# Side-chain replacements in a minibinder against a thiamine phosphate synthase/TenI protein

The target was a thiamine phosphate synthase/TenI domain-containing protein from Bacillota.

Target sequence: MLDNFKLVCVTARKLCGDDFIKRLEKISKNCDLIILREKDLTEEEYFSLGEKFLNVCSNGRATPVLHCFWKKALELHHDKIHLSLKDFRENPQIREKFSLVGVSIHSPEEAKEAEALGADYVTAGHIFETDCKKGLKGRGLEFLRQVSQGVSIPVYAIGGISTENMEQVREAGANGACIMSGFMKADDFGESFYKRKTQILEKENRA

Starting binder sequence: MTGAERFEALLDLFREAQRARRAKKRSGGLTEELDRAHRRAMRTMVAIHRKRDRITPEDLAEARRAHREFMAVVAQ

Predicted starting complex, target first:
């Protein structure tokens, strides 16, 4: 039985209908990590947004994690990064430069490689079908189980996770869940996901 | 042993080294000496890893030596 379950916000500013930075301020009270995933930005645009993101999170609860632009993360003096396996594989020296490295994976074999290269956690996706990726079937809970059993580092599930299916994700062995639209669009800034996480953990403690 | 099997063996060496370093970090035992030994081992094993299924028996032997050197420091 896992001791904790991390709730991870993955950003998508284009889904946000209000002030993105102010939204992040509120979101940071309702999750454990925020990954600033804004891949369409230039390096300089990402640097500028990253400064604001890190500042907002400095007084919040959630741990800020930068994404993809690892050289810019170093320029910002930030030591937590999330990468594709491709980028990590091509730049394994990144492990020495960061205190936390997360890696996106899509198979148990990739998870083993990410762990070998020094990843501190992996995100395993795409678990369930989502509106954002119509036509892409989820890899399902058995995939998540295989990944979780194959590595000793935390596995965070991503793709189509809702308050209704989050318990199944936990039961499959995941150490957390990544949520995008539930944080970016919701009027409650993800409070319902946070409450659901708490309920799941309380149920496990009574069992 | 095939090249694919040697690649899997290499990944197992990596994973053992990472788990040992992580355990030392959690316990407060990650000394500068241990971290240097880990970096030395990782540099060797990463270089070999790039060959993937073309890893030779000689490559794997080199990776095993690097791994043993690190694990010896872990055991101190």
């Amino acid at each position: 039985m896992l001791d904790n379950f991390k709730l991870v916000c993955v950003t998508a500013r284009k889904l946000c209908g209000d002030d993105f930075i102010k939204r992040l301020e509120k979101i940071s009270k309702n999750c454990d990590l925020i990954i600033l995933r804004e891949k369409d930005l230039t390096e300089e645009e990402y640097f500028s947004l990253g400064e604001k993101f890190l500042n907002v999170c400095s007084n919040g609860r959630a741990t800020p994690v930068l994404h993809c632009f690892w050289k810019k993360a170093l320029e910002l003096h930030h030591d937590k990064i999330h990468l594709s396996l491709k980028d990590f594989r091509e730049n394994p020296q990144i492990r020495e430069k960061f205190s936390l490295v997360g890696v996106s994976i899509h198979s148990p074999e990739e998870a083993k490689e990410a762990e070998a290269l020094g990843a501190d956690y992996v995100t395993a996706g795409h678990i369930f079908e989502t509106d954002c990726k119509k036509g892409l079937k989820g890899r399902g809970l058995e995939f998540l189980r295989q990944v979780s059993q194959g590595v000793s580092i935390p596995v965070y599930a991503i793709g189509g996770i809702s308050t209704e299916n989050m318990e199944q994700v936990r039961e499959a062995g995941a150490n957390g869940a990544c949520i995008m639209s539930g944080f970016m669009k919701a009027d409650d800034f993800g409070e319902s996901f946070y409450k659901r996480k708490t309920q799941i953990l309380e149920k496990e403690n009574r069992a | 042993m095939t090249g694919a099997e040697r690649f899997e063996a290499l990944l197992d060496l990596f994973r053992e080294a990472q788990r040992a370093r992580r355990a030392k970090k959690r316990s407060g035992g990650l000394t500068e000496e241990l971290d240097r030994a880990h970096r030395r081992a990782m540099r060797t094993m990463v270089a070999i890893h790039r060959k993937r299924d073309r890893i030779t028996p000689e490559d794997l032997a080199e990776a095993r030596r690097a791994h043993r050197e690190f694990m010896a420091v872990v055991a101190q």

Every structure and binding outcome described here came from prediction, and nothing was tested at the bench.

1. The first variant changed binder Arg22 to Lys in helix 1, where the arginine formed a salt bridge with target Asp120 and hydrogen-bonded to the backbone of target Ala119. The modelled interaction got much weaker, and the starting design remained the current lead. No reliable binding mode emerged. Lysine kept the charge, so the missing ingredient was probably arginine's reach or its branched set of hydrogen-bond donors.

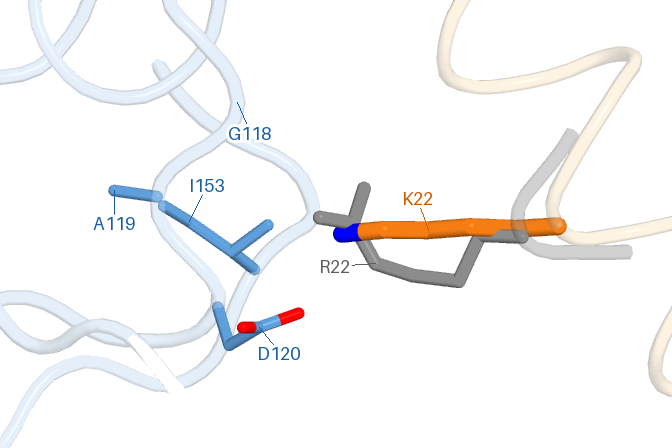
Binder Arg22 to Lys, with the old side chain in gray, the new one in orange, and target Gly118, Ala119, Asp120 and Ile153 in blue. These views use one predicted model apiece and draw its polar contacts as dashes; the description keeps to bonds found in a majority of the models.

2. One turn back along the binder helix, Arg19 to Lys altered a residue that paired with target Glu115 and both hydrogen-bonded to and rested against target Ser152. This was expected to reduce affinity. The variant's placement was uncertain, but a single amine may have been unable to serve both partners as the guanidinium group had.

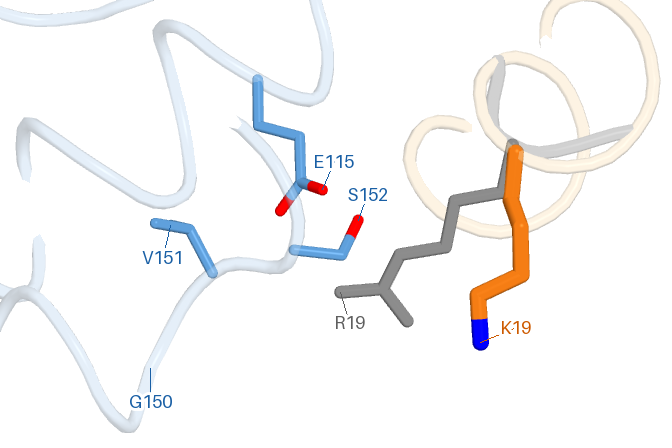
Binder Arg19 to Lys, overlaid on the earlier pose, with target Glu115 and Ser152.

3. In binder helix 2, Arg39 to Glu reversed the charge of a side chain lying against target Glu96. A large loss of affinity was predicted. The complex was too poorly defined to read contacts from, though repulsion between neighbouring carboxylates was a plausible cause.

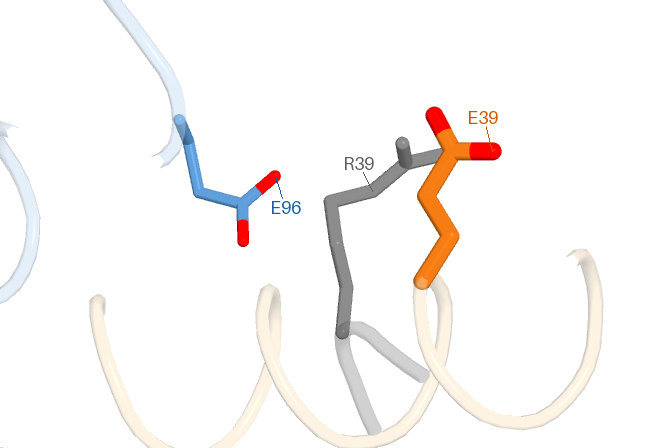
Binder Arg39 to Glu beside target Glu96.

4. The replacement Arg52 to Leu fell in a binder loop, where the arginine made a salt bridge to target Glu113 while sitting near the positive charge of target Arg89. The modelled interaction weakened sharply, and the binder had no dependable position on the target. Losing the ion pair presumably cost more than any relief of repulsion could repay.

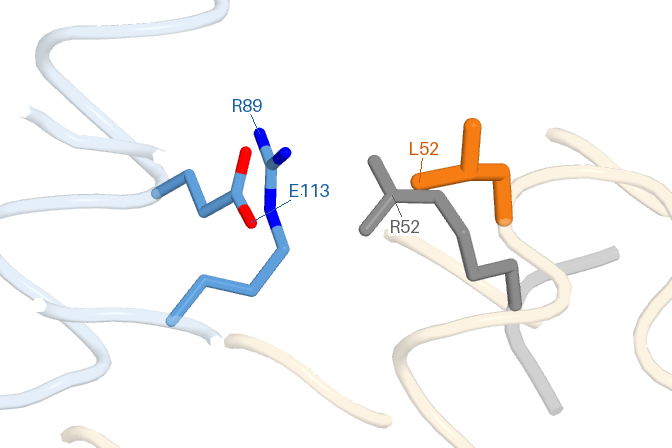
Binder Arg52 to Leu with target Arg89 and Glu113.

5. Binder Gln18 to Thr changed a helix 1 residue that leaned on target Ala116 and hydrogen-bonded to its backbone. The replacement was expected to reduce affinity greatly, and it gave no trustworthy complex. Threonine was probably too short to reach that backbone, and its beta-branching is also less comfortable in a helix.

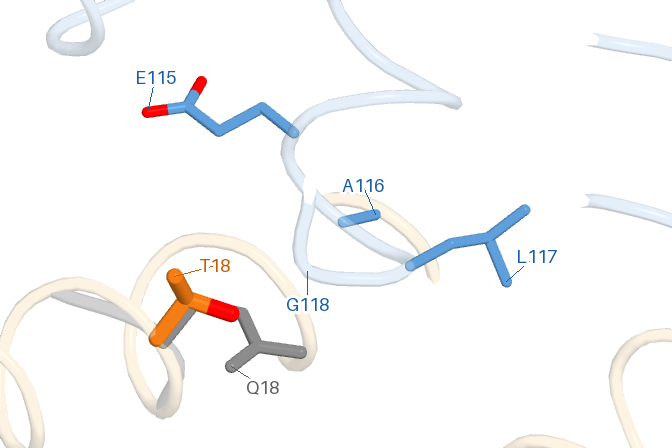
Binder Gln18 to Thr, overlaid on the earlier pose, with target Glu115 through Gly118.

6. Back in the binder loop, Arg52 to Pro replaced the side chain that paired with target Glu113 near target Arg89. The modelled interaction became far weaker, with no clear docking geometry. Proline may have strained the loop, but since leucine fared badly too, the lost salt bridge was the simpler explanation.

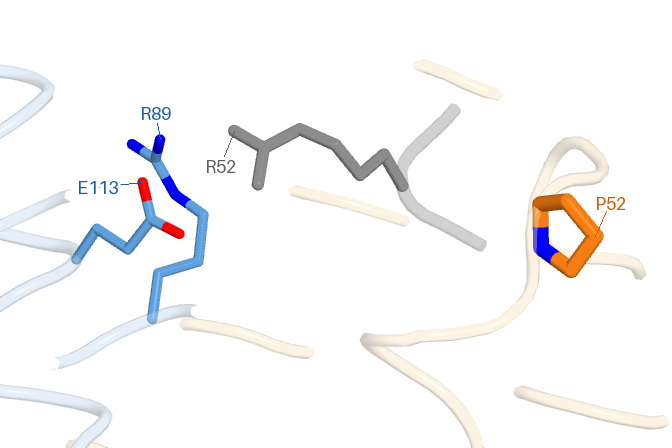
Binder Arg52 to Pro, overlaid on the earlier pose, with target Arg89 and Glu113.

7. Binder Phe14 to Tyr added a hydroxyl to a helix 1 ring that sat against target Ala116. Predicted affinity fell steeply. The new contacts could not be established, but the hydroxyl may have lacked room or a hydrogen-bond partner on this nonpolar patch.

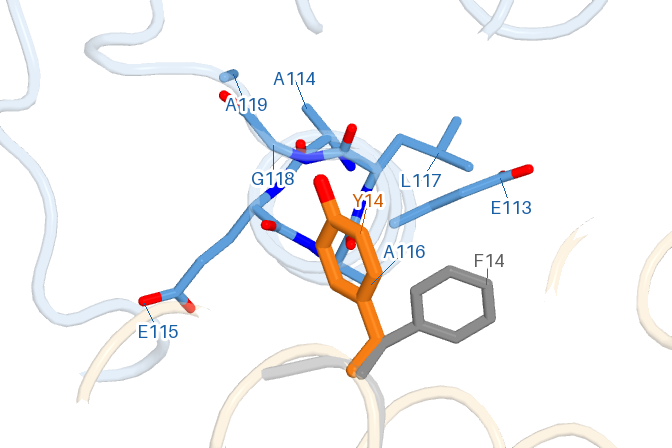
Binder Phe14 to Tyr, overlaid on the earlier pose, with target Glu113 through Ala119.

8. In binder helix 2, Arg36 to Ser shortened a residue that had no consistent contact with the target. The modelled interaction got much stronger, and this variant became the current lead. Serine had no regular partner either, so the contacts did not explain the gain. Easing repulsion within this arginine-rich helix was one possibility.

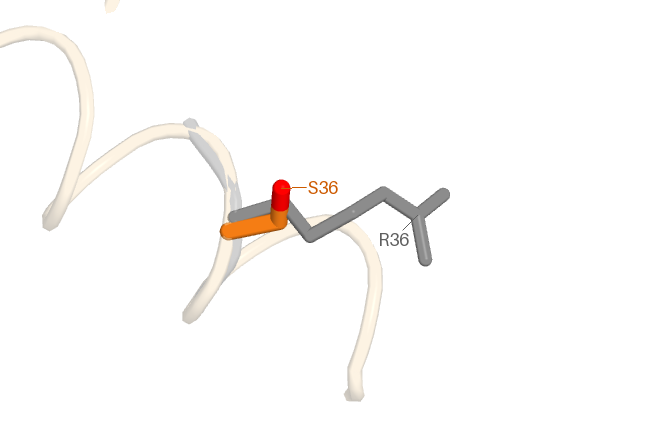
Binder Arg36 to Ser, with no target residue close enough to draw.

9. With Ser36 carried forward, the next variant changed binder Arg15 to Trp in helix 1. The arginine lay across target Lys112, Glu115 and Ala116, pairing with the glutamate despite the nearby lysine's charge, and hydrogen-bonded to the backbone of target Gly150. The replacement was expected to reduce affinity substantially, and no convincing bound arrangement appeared. A bulky neutral ring apparently could not stand in for that polar network.

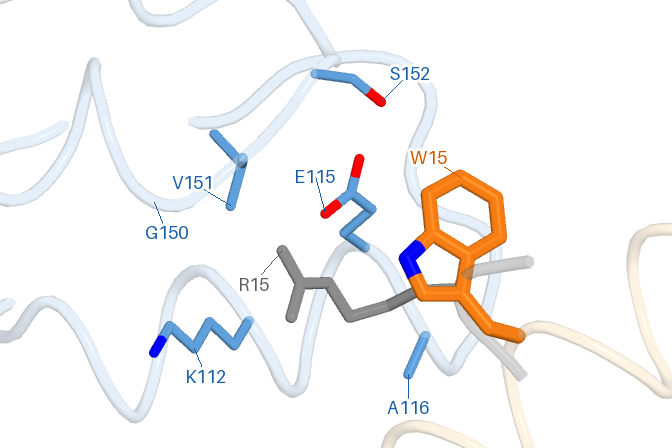
Binder Arg15 to Trp with target Lys112, Glu115, Ala116 and Gly150.

10. Near the end of binder helix 2, His49 to Leu replaced a ring that hydrogen-bonded to target Glu113 and touched target Leu117. The result was a far weaker modelled interaction, of uncertain geometry. Leucine could in principle have kept the nonpolar contact, which suggested that the hydrogen bond or the flat ring mattered.

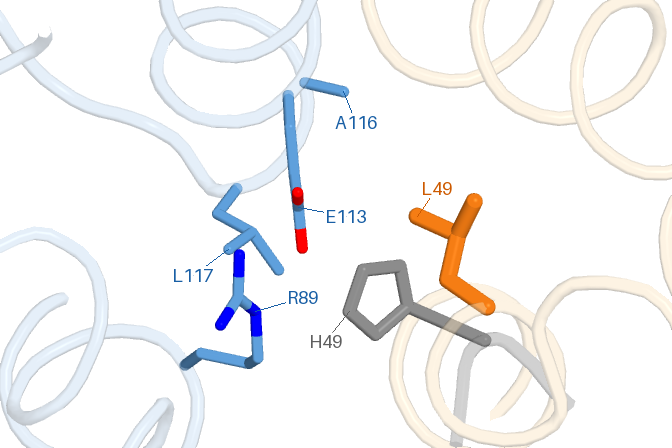
Binder His49 to Leu, overlaid on the earlier pose, with target Glu113 and Leu117.

11. Binder Arg15 to His revisited the side chain that engaged target Lys112, Glu115, Ala116 and the Gly150 backbone. Expected affinity dropped a long way, and the binder could not be placed reliably. Histidine is short and mostly neutral, so together with tryptophan it pointed to a need for both length and positive charge.

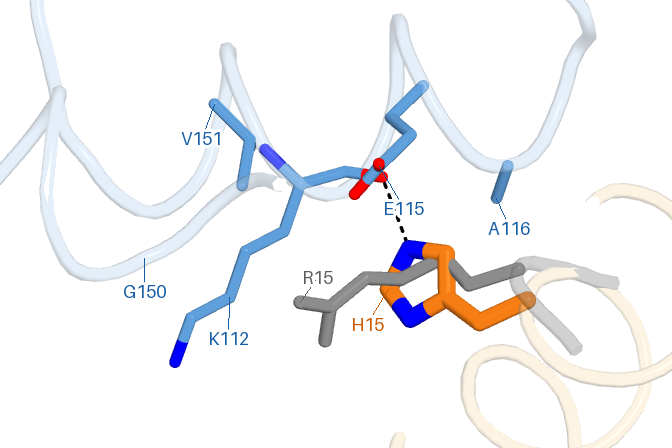
Binder Arg15 to His with target Lys112, Glu115, Ala116 and Gly150.

12. Binder Arg50 to Gln changed a helix 2 residue that only grazed target Pro92. This was expected to enhance affinity, and Gln50 joined Ser36 in the current lead. The glutamine hydrogen-bonded to the backbone of target Arg89. A neutral amide probably approached that basic residue more easily than another arginine could.

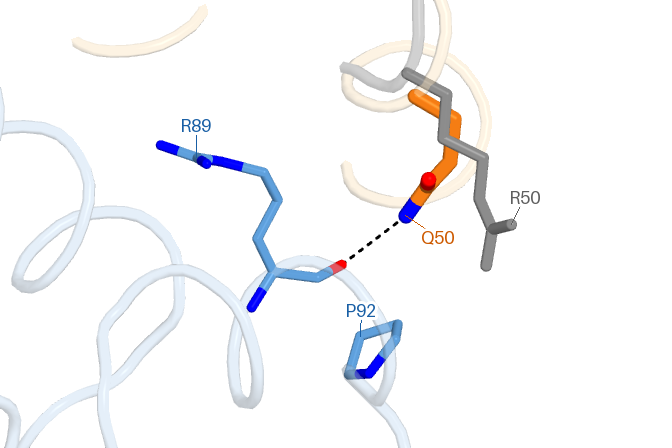
Binder Arg50 to Gln with target Arg89 and Pro92.

13. Next came binder Arg22 to Ile. In the current lead, the arginine hydrogen-bonded to the target backbone at Gly118 and Ala119, paired with target Asp120 and rested on target Ile153. The modelled interaction got markedly weaker, leaving no well-defined complex. Isoleucine's side chain could make none of those polar bonds, and with lysine also disfavored, the guanidinium group itself seemed to be required.

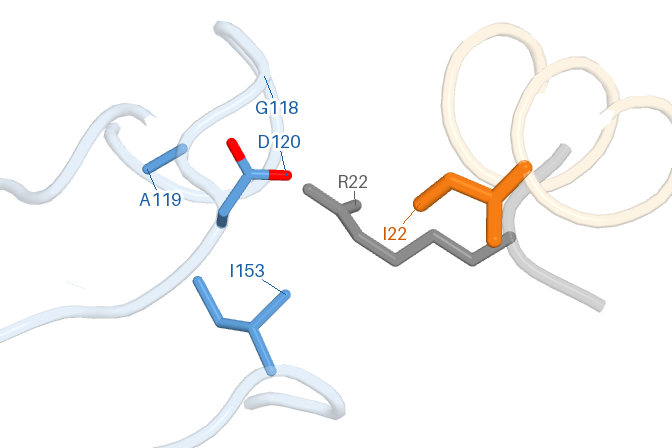
Binder Arg22 to Ile with target Gly118, Ala119, Asp120 and Ile153.

14. Binder Phe14 to Met exchanged the ring lying on target Ala116 for an unbranched chain. A large gain in affinity was predicted, and Met14 was added to the current lead. Methionine kept that contact and also reached target Leu117. Its flexibility likely let it follow this nonpolar surface more closely than the rigid ring of phenylalanine or tyrosine.

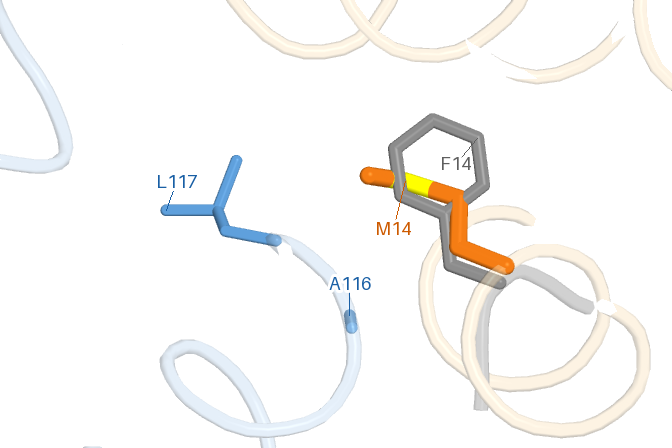
Binder Phe14 to Met with target Ala116 and Leu117.

15. In binder helix 1, Lys24 to Arg swapped one basic residue for another at a position without a persistent target partner. The modelled interaction was essentially unchanged, so the current lead kept its lysine. The arginine also made no lasting contact, consistent with a position outside the interface.

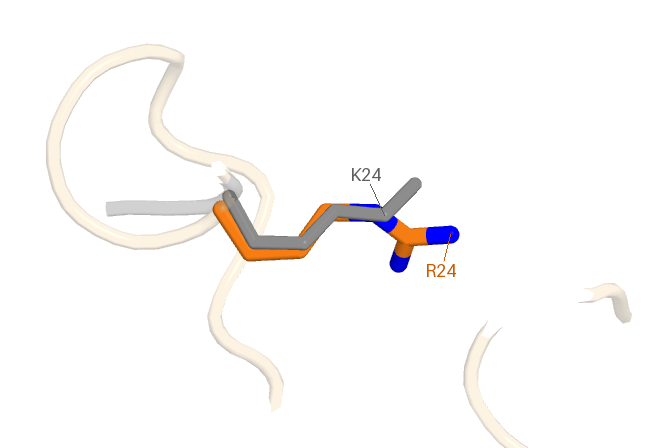
Binder Lys24 to Arg, with no target residue near enough to show.

16. Binder Arg43 to Lys altered a helix 2 residue that formed a salt bridge with target Glu96 in the current lead. Predicted affinity stayed about level, and the replacement was not kept. Lysine did not hold that contact or gain another, which implied that this salt bridge contributed little.

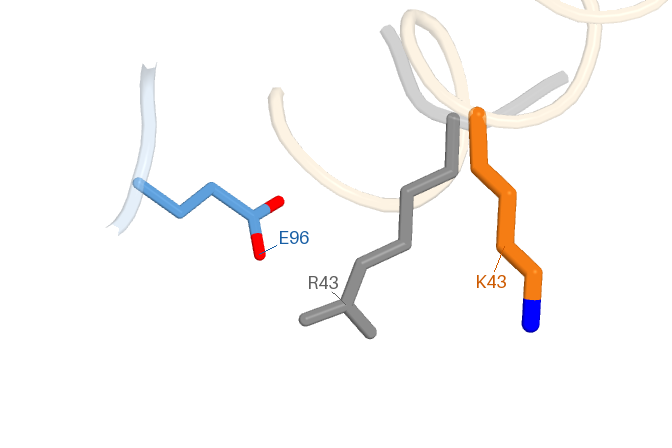
Binder Arg43 to Lys with target Glu96.

17. Also in binder helix 2, Leu34 to Ile changed a residue that did not regularly meet the target. The modelled interaction got neither appreciably stronger nor weaker, and the current lead stood. Isoleucine likewise found no stable target partner, and the helix presumably tolerated the change in branching.

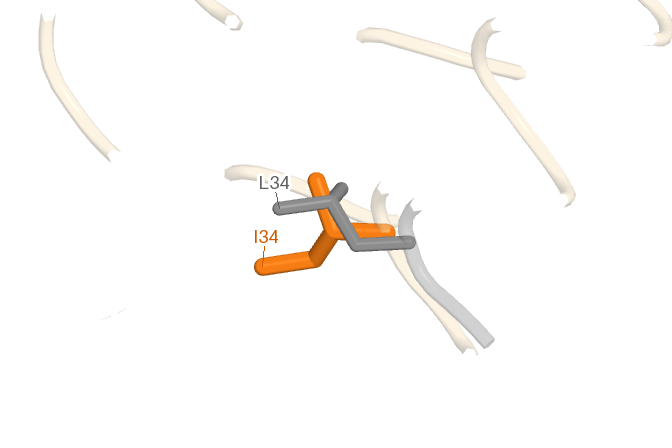
Binder Leu34 to Ile, with no target residue within drawing range.

The best design overall was variant 14, which combined Phe14 to Met, Arg36 to Ser and Arg50 to Gln. Its interface was predicted with confidence, and its modelled interaction was much stronger than that of the starting design.

Final binder sequence: MTGAERFEALLDLMREAQRARRAKKRSGGLTEELDSAHRRAMRTMVAIHQKRDRITPEDLAEARRAHREFMAVVAQ

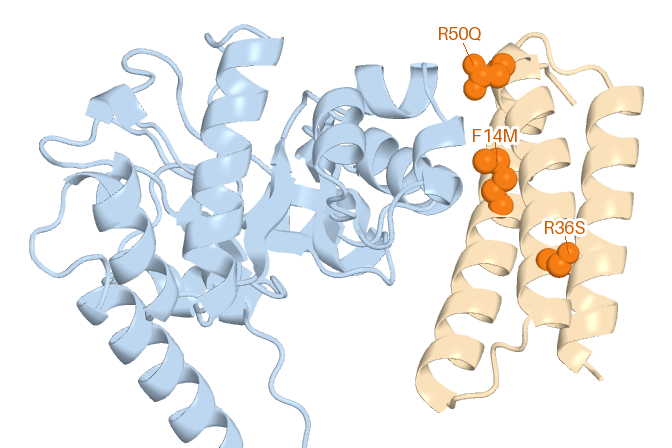
The final complex, with the target in pale blue, the binder in pale orange and the side chains that differ from the start as orange spheres.

Against this target, the predictions favored long polar side chains on binder helix 1: Arg15 and Arg19 for target Glu115, Arg22 for target Asp120 and the adjoining backbone, and Gln18 for the backbone of target Ala116. Beside them, flexible, nonpolar binder Met14 suited target Ala116 and Leu117. Binder His49 and Arg52 supplied a hydrogen bond and a positive charge to target Glu113, while neutral binder Gln50 reached the backbone of target Arg89. Serine was strongly preferred to arginine at binder position 36, for reasons the contacts left open. Binder Leu11 and Val46 added packing but were never varied, and conservative replacements at binder positions 24, 34 and 43 made little difference.

On the binder, the predictions argued against lysine at 19 or 22, isoleucine at 22, aromatic rings at 14 or 15, and a short branched residue at 18. They also disfavored nonpolar replacements at binder positions 49 and 52, and a negative charge at 39 facing target Glu96.